Client: The target is a bacterial PIN domain-containing protein.

Target sequence: MKALVDTNIIIDALTGREPFREAAEEIFMLAANQIEDLYITASSAIDIYYLIRKHLHDSEQAKNAISKLFELFYILDVTSEDCRQALLLDIKDYEDAVISCCASCNQMDYIVTRNIKDYNESKIKAVLPDEFIKFVSGEE

Starting minibinder: PTPAEKINLEGMQRLAAQAKEIYDPQEKHAKGVESPEERLTIKQIVYFIFKMDALIFIKEEIKKLKAAQ

This is the structural model for those sequences.
């Protein structure tokens, strides 16, 4: 099973934002355990890089953090076609539309997100982090 | 209410309905309340990096166990 984890899940783990922190950290544990194939987009990686760099003021440490993220998650290319097709979707947030197109092009089974409604027009099913964790755990 | 007030109310109601998910940091920022991203500290980033190092170690150990089977 292949699941694309949206940027906000990574941010929840980074910031420790309650009540979302625990589920986000469990998603990271699932990536490390290699029970399921967990992905992030290249665009998410860039967003996380600049968020970390903004606060550390140290580009080398921000790159170091991103290299570790790449060791835990598979990275999907975001193409110009993903960006063009995203304009045709009735998804209000353009970045979410691009993530949806990227997930579809790479044949993901799920998009893991806190914002299921933002992916209503997505071909790929959106699931809450807690639901995904229970689903994966119950399968074993 | 005027048509403009009704549209603004609907926008606010949509934000309220998303309150628990709070995936859209831009709309939360628009309220003038600092998001968790804006209050991110160096200590939190260092802790995050440390946790990733621990998880990478776990991943490598699992990989070795699978290769031995």
């Amino acid at each position: 099973m292949k699941a694309l984890v949206d940027t906000n899940i990574i941010i929840d783990a980074l910031t420790g934002r309650e009540p979302f922190r625990e589920a986000a950290e469990e998603i990271f544990m699932l990536a490390a355990n290699q029970i399921e194939d967990l992905y992030i987009t290249a665009s998410s990686a860039i967003d996380i890089y600049y968020l970390i760099r903004k606060h550390l003021h140290d580009s080398e440490q921000a790159k170091n953090a991103i290299s570790k993220l790449f060791e835990l998650f598979y990275i999907l290319d975001v193409t110009s076609e993903d960006c063009r097709q995203a304009l045709l979707l009735d998804i209000k947030d353009y970045e979410d539309a691009v993530i949806s197109c990227c997930a579809s092009c790479n044949q993901m089974d799920y998009i893991v997100t806190r914002n299921i409604k933002d992916y209503n027009e997505s071909k790929i099913k959106a699931v809450l982090p807690d639901e995904f964790i229970k689903f994966v755990s119950g399968e074993e | 209410p005027t048509p403009a007030e009704k549209i603004n109310l609907e926008g606010m109601q949509r934000l309220a309905a998303q309150a628990k998910e709070i995936y859209d940091p831009q709309e939360k920022h628009a309220k003038g309340v600092e998001s968790p991203e804006e209050r991110l500290t160096i200590k939190q980033i260092v802790y995050f990096i440390f946790k990733m190092d621990a998880l990478i170690f776990i991943k490598e150990e699992i990989k070795k166990l699978k290769a031995a089977q």

Consultant: All structures and binding effects discussed here are predicted by computation, not measured in a laboratory.

Client: In round one, binder Phe48 touches target Ala13, Leu14 and Phe28, and binder Asp53 forms a salt bridge with target Lys68. Is F48L with D53K affinity-enhancing, affinity-reducing or neutral?

Consultant: Strongly affinity-reducing, by prediction, so the starting design remains the parent sequence. No reliable bound arrangement emerges. Lysine may repel target Lys68, and leucine may fill less space.

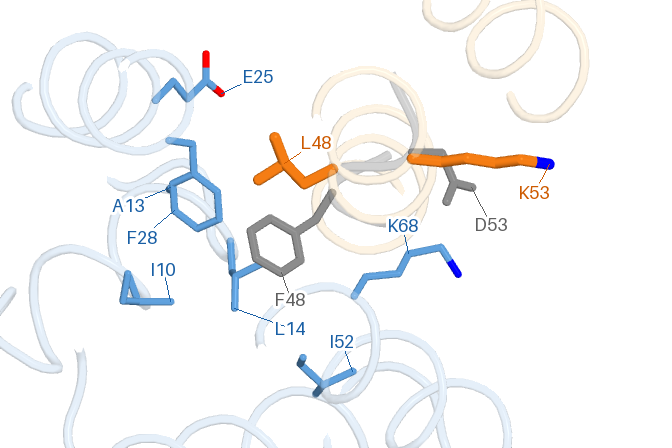
F48L and D53K, old side chains gray and new ones orange, with target residues including Leu14, Phe28 and Lys68 in blue. Each close-up shows one of several predicted models, with close polar atoms joined by dashes; some don't hold up in repeat predictions, and the text doesn't count them.

Client: What would you expect from K28E with F48Y? Binder Lys28, in the first helix, has no stable target contact; Phe48 sits in the second.

Consultant: Expect much stronger binding; both replacements enter the parent sequence. Tyr48 keeps the old contacts and adds target Glu25, which may suit its hydroxyl. The binder shifts, bringing its Asn8 to target Asn33 and its Glu38 and Thr41 to target His55, while its Leu40 loses contacts.

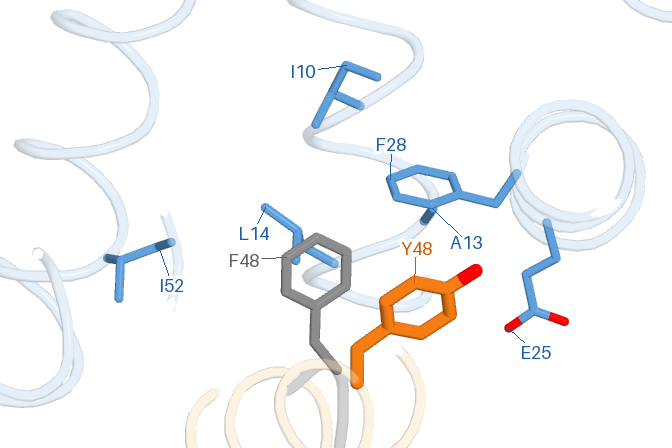
F48Y with target Ala13, Leu14, Glu25 and Phe28.

Client: Binder Gln13 has no lasting target partner, while Tyr48 reaches target Glu25. True or false: Q13E with Y48F weakens binding.

Consultant: True, predicted binding becomes much weaker. The Glu25 contact disappears, as do the hydrogen bonds gained last round. Since K28E is still present, this points to tyrosine as the earlier benefit, although Q13E clouds the comparison.

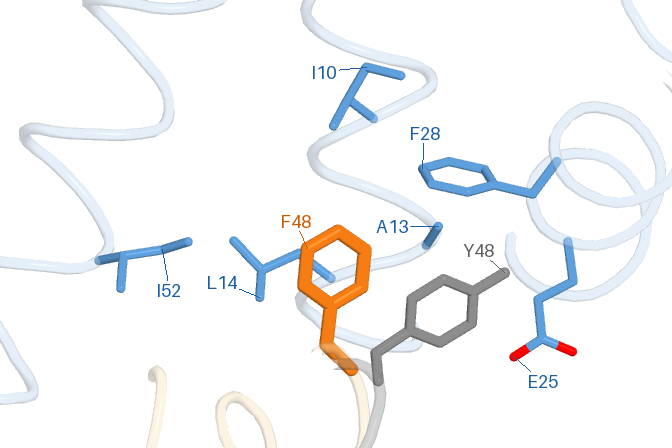
Y48F with target Ala13, Leu14, Glu25 and Phe28.

Client: Binder Thr41 rests against target Thr15 and His55, and binder Ile56 against target Lys68, Glu71 and Leu72. True or false: T41L with I56Q strengthens binding.

Consultant: False; modelled binding gets far weaker, with no dependable placement. Leucine may crowd the threonine's site, or glutamine may be too polar beside target Leu72.

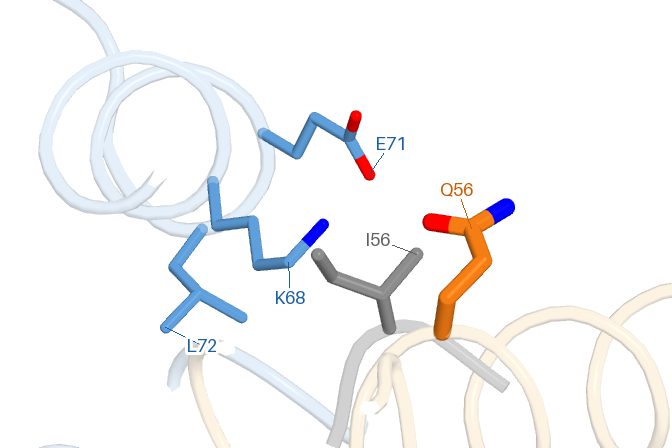
I56Q with target Lys68, Glu71 and Leu72.

Client: Would E38L with L55V disrupt binding? Binder Glu38 hydrogen-bonds to target His55, and binder Leu55 nestles among target Phe28, Met29, Ala32 and Leu72.

Consultant: Yes, predicted binding is severely disrupted, leaving the new contacts uncertain. Leucine's side chain cannot hydrogen-bond, and valine is shorter and less suited to a helix; either could matter.

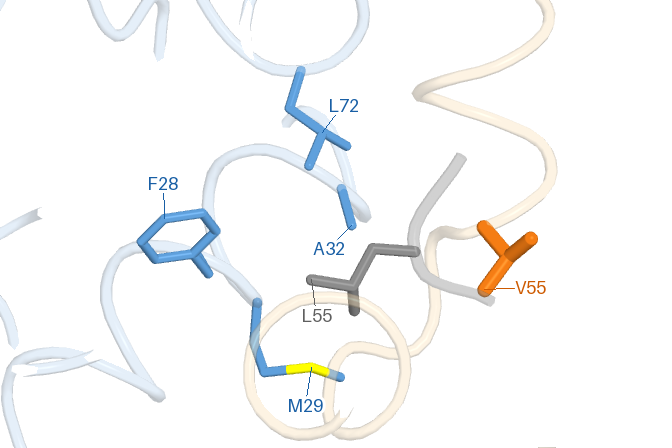
L55V overlaid on the parent's pose, with target Phe28, Met29, Ala32 and Leu72.

Client: Binder Met52 lies among target Phe28, Ala65, Lys68, Leu69 and Leu72, and binder Ile58 touches target Ala32. How would you classify M52W with I58R?

Consultant: As sharply affinity-reducing in the prediction, which gives no trustworthy complex. Tryptophan may be too bulky where flexible methionine fits, and arginine brings charge to a nonpolar contact.

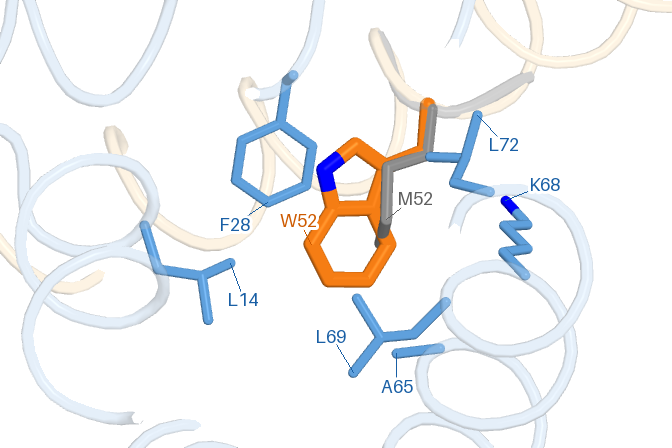
M52W with target Phe28, Ala65, Leu69 and Leu72.

Client: What would you expect from E38N with I56Y? These replace the binder's glutamate at target His55 and its isoleucine at target Lys68, Glu71 and Leu72.

Consultant: Expect much weaker binding, with no well-defined pose. Asparagine may fall short of the histidine, or tyrosine may not fit the isoleucine's space.

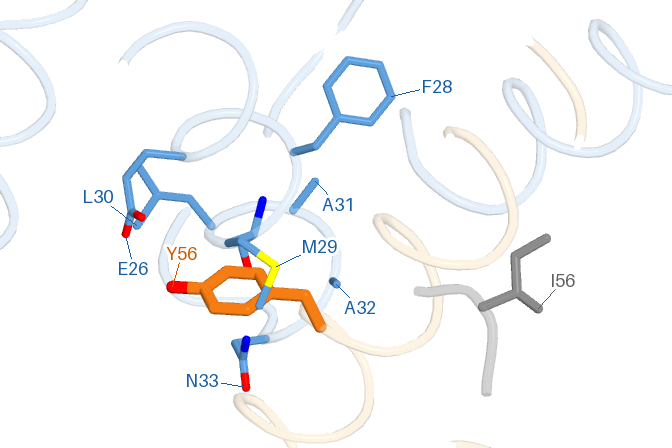
I56Y overlaid on the parent's pose, with target Phe28, Met29, Ala32 and Asn33.

Client: Neither Ala4 nor His29, in the binder's first helix, consistently touches the target. True or false: A4V with H29L makes a weaker binder.

Consultant: False, it is predicted to bind more strongly, and both replacements join the parent sequence. Leu29 meets target Leu56, while Val4 grazes target Asn33. Added hydrophobic cover over Leu56 is a plausible reason, though neither replacement is tested alone.

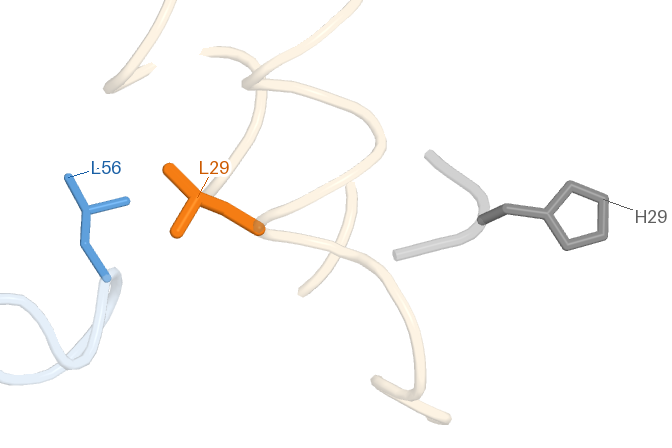
H29L beside target Leu56, with the old binder overlaid on the new pose.

Client: Binder Ile42 touches target Leu56, and binder Lys66 only brushes target Asn33 and Gln34. True or false: I42V with K66I strengthens binding.

Consultant: False; computed binding is essentially unchanged, and the parent sequence stays. Val42 still reaches target Leu56, and Ile66 gives up contacts that were probably marginal.

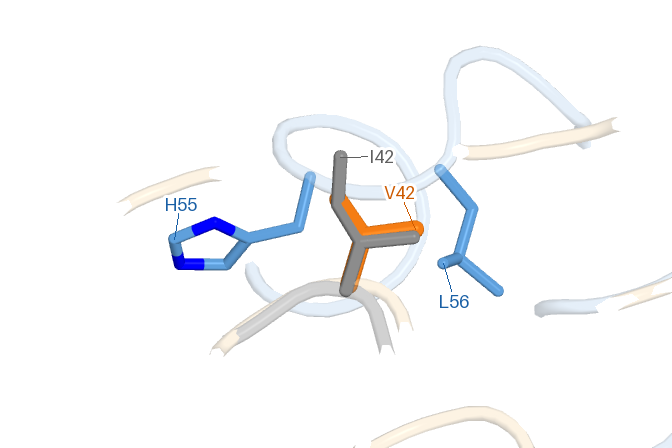
I42V with target His55 and Leu56.

Client: Would I45V with I49M disrupt binding? Binder Ile45 contacts target Thr15, Ile52, His55 and Leu56, with a backbone hydrogen bond to Leu14. Binder Ile49 touches target Ala65 and Lys68.

Consultant: Yes, predicted binding drops steeply. Val45 keeps only target Leu56, Met49 adds target Asn64, and the binder shifts, losing its Glu38 and Thr41 contacts. Valine may underfill an anchoring site, though methionine could also drive the shift.

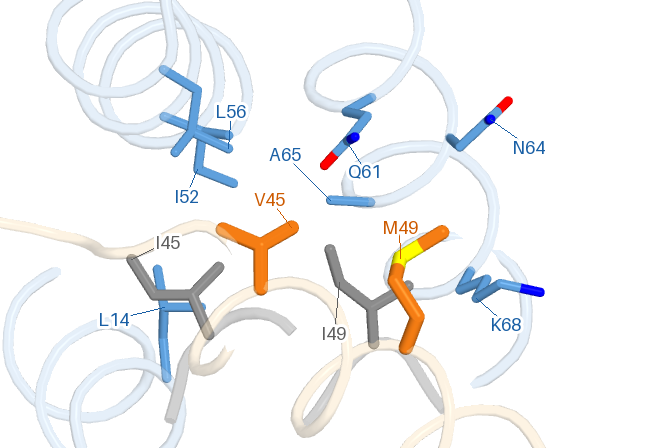
I45V and I49M with target Ile52, Leu56, Asn64 and Lys68.

Client: Binder Tyr48 contacts target Ala13, Leu14, Glu25 and Phe28, and binder Ile62 touches target Asn33. How would you classify Y48T with I62Q?

Consultant: Roughly neutral for predicted affinity, so neither is kept. Thr48 hydrogen-bonds to the target backbone at Ala13 and Leu14, Gln62 hydrogen-bonds to target Asn33, and binder Ile58 gains target Met29. These contacts may compensate for the missing ring.

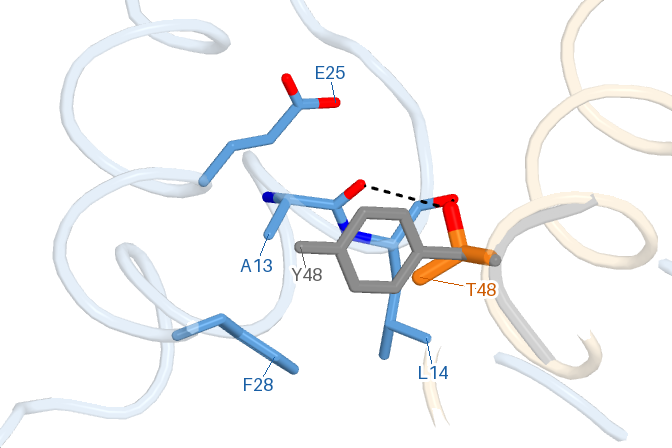
Y48T with target Ala13, Leu14, Glu25 and Phe28.

Client: What would you expect from Q44T with I62L? Binder Gln44 lies against target Thr15 and Gly16, and binder Ile62 against target Asn33.

Consultant: Expect roughly unchanged binding, leaving the parent sequence as it is. Thr44 retains target Thr15 and Leu62 retains target Asn33, so the lost Gly16 contact seems dispensable.

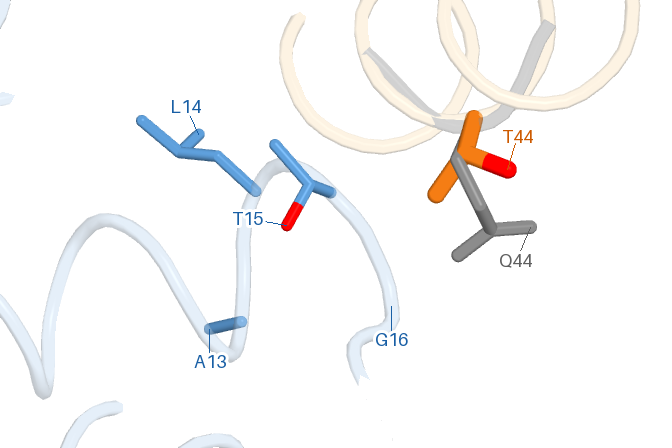
Q44T with target Thr15 and Gly16.

Client: Binder Lys43 has no regular target partner, while Tyr48 spans target Ala13, Leu14, Glu25 and Phe28. True or false: K43Y with Y48Q weakens binding.

Consultant: True, it becomes far weaker in the model. Tyr43 finds no partner. Gln48 hydrogen-bonds to target Glu25 but loses Phe28, and some contacts elsewhere go too. Glutamine may suffer from having neither tyrosine's ring nor threonine's bonds to the target backbone, though K43Y could contribute.

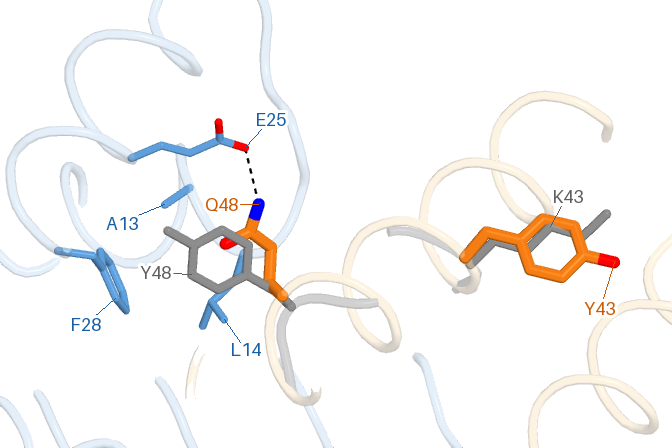
Y48Q and K43Y with target Ala13, Leu14, Glu25 and Phe28.

Client: Binder Leu55 covers the patch around target Met29. Binder Lys59 touches target Ala32 and hydrogen-bonds with target Gln34 and the Glu71 backbone. True or false: L55M with K59Y strengthens binding.

Consultant: False; predicted binding gets much weaker. Met55 keeps the same neighbors, while Tyr59 bonds to target Gln34 but no longer to Glu71. That loss may matter, as may binder Asn8 parting from target Asn33 and binder Met52 from target Leu69.

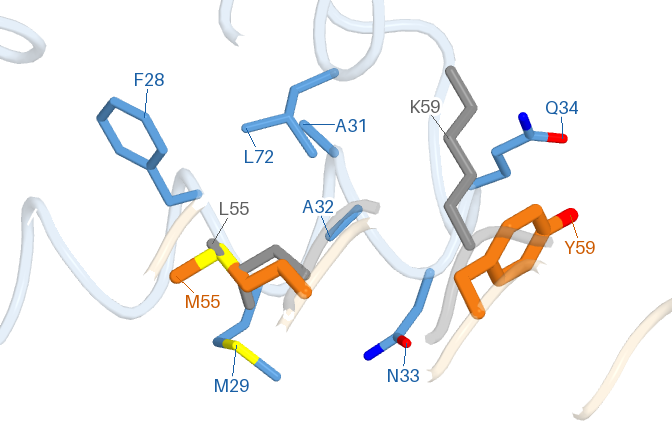
K59Y and L55M with target Phe28, Met29, Ala32 and Gln34.

Client: Would I49V with I56Y disrupt binding? Both binder isoleucines touch target Lys68; the first also meets Ala65, the second Glu71 and Leu72.

Consultant: Yes, modelled binding is badly disrupted, without a credible placement. Both variants carrying I56Y fare poorly, which casts suspicion on the large ring, but each has a second replacement.

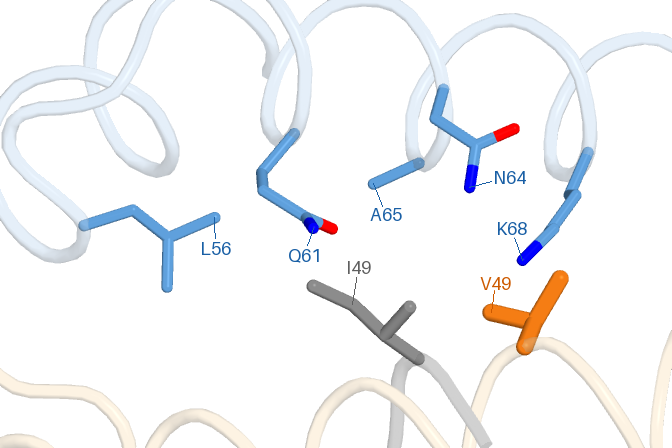
I49V with target Asn64, Ala65 and Lys68.

Client: Binder Asn8 hydrogen-bonds to target Asn33, and binder Leu29 leans on target Leu56. How would you classify N8G with L29E?

Consultant: Strongly affinity-reducing, as computed. Neither new residue holds a target contact, suggesting that the first helix provides useful support. Glycine may also destabilize that helix.

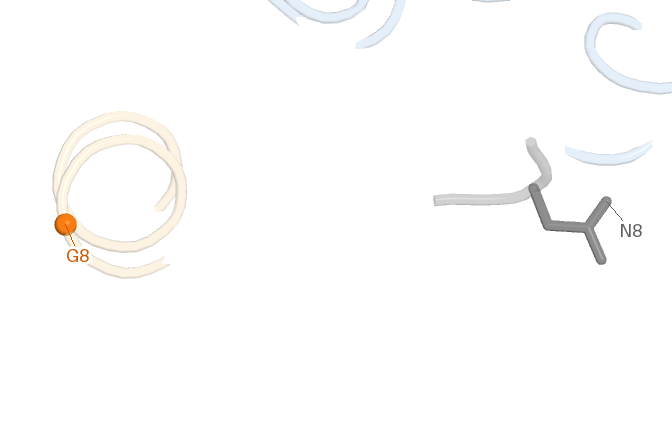
N8G, with the old binder overlaid on the new pose and no target residue near enough to draw.

Client: What would you expect from V4M with I49Y? Binder Val4 skims target Asn33, and binder Ile49 sits on target Ala65 and Lys68.

Consultant: Expect about the same binding, so neither is adopted. Met4 touches target Asn33 and Ile35. Tyr49 adds target Gln61 and hydrogen bonds with Asn64 and Lys68. However, binder Ile42 loses target Leu56 and binder Ile45 loses target Ile52, perhaps cancelling the gains.

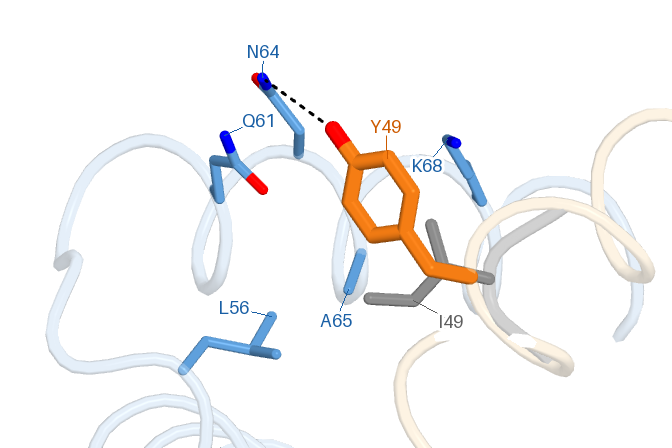
I49Y with target Gln61, Asn64, Ala65 and Lys68.

Client: Binder Thr41 meets target Thr15 and His55, and binder Lys59 meets target Ala32, Gln34 and Glu71. True or false: T41Q with K59F weakens binding.

Consultant: True, predicted binding is far weaker, and the pose is unresolved. Phenylalanine cannot supply lysine's side-chain hydrogen bond, and glutamine may be too long for the threonine's site.

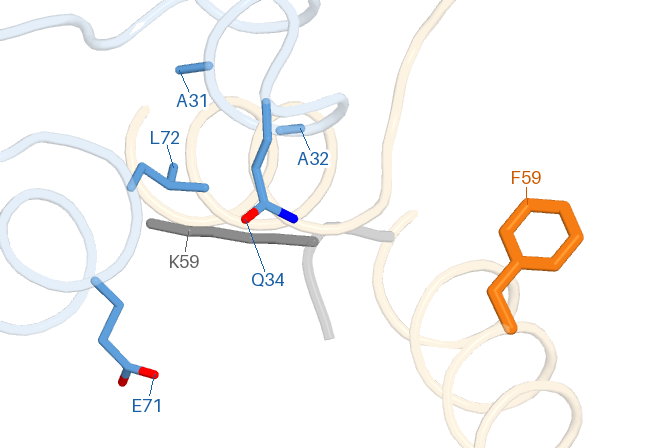
K59F overlaid on the parent's pose, with target Ala32, Gln34 and Glu71.

Client: Which design comes out best overall?

Consultant: The one carrying A4V, K28E, H29L and F48Y. It is predicted to bind far better than the start, with a confidently modelled interface.

Final sequence: PTPVEKINLEGMQRLAAQAKEIYDPQEELAKGVESPEERLTIKQIVYYIFKMDALIFIKEEIKKLKAAQ

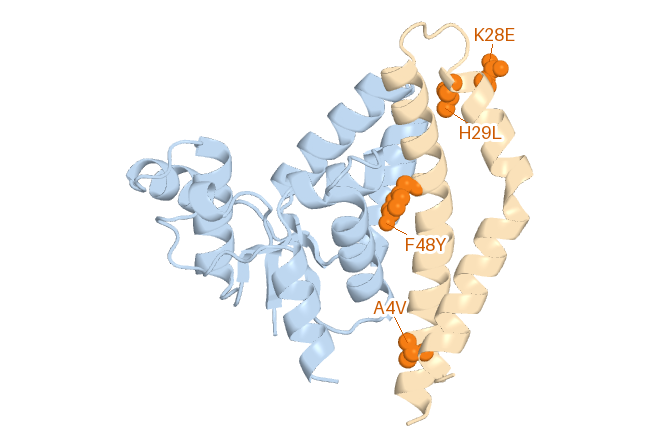
The whole final complex, target pale blue and binder pale orange, with side chains that differ from the start as orange spheres.

Client: What does this target want from a binder?

Consultant: The predictions favor a hydrophobic face on the binder's second helix: Ile45 against target Ile52 and Leu56, Met52 and Leu55 around target Phe28 and Leu72, and Ile56 beside target Lys68. At binder position 48 they favor tyrosine, with threonine comparable alongside I62Q, suggesting that a hydroxyl helps there.

Around that face, the favored binder keeps polar links: Glu38 to target His55, Lys59 to the target Glu71 backbone, and salt bridges from Lys51 and Asp53 to target Glu25 and Lys68. It also keeps a small Thr41, with first-helix support from polar Asn8 and nonpolar Leu29. Binder positions 4, 42, 44, 62 and 66 tolerate the replacements tried, and 49 accepts tyrosine alongside V4M, though extra contacts alone do not ensure a gain.

The predictions disfavor shrinking binder Ile45 or Leu55, putting aromatic rings at 52, 56 or 59, enlarging 41, reversing the charge at 53, or removing the first helix's contacts. Because the replacements come in pairs, each of these single-position preferences remains an inference.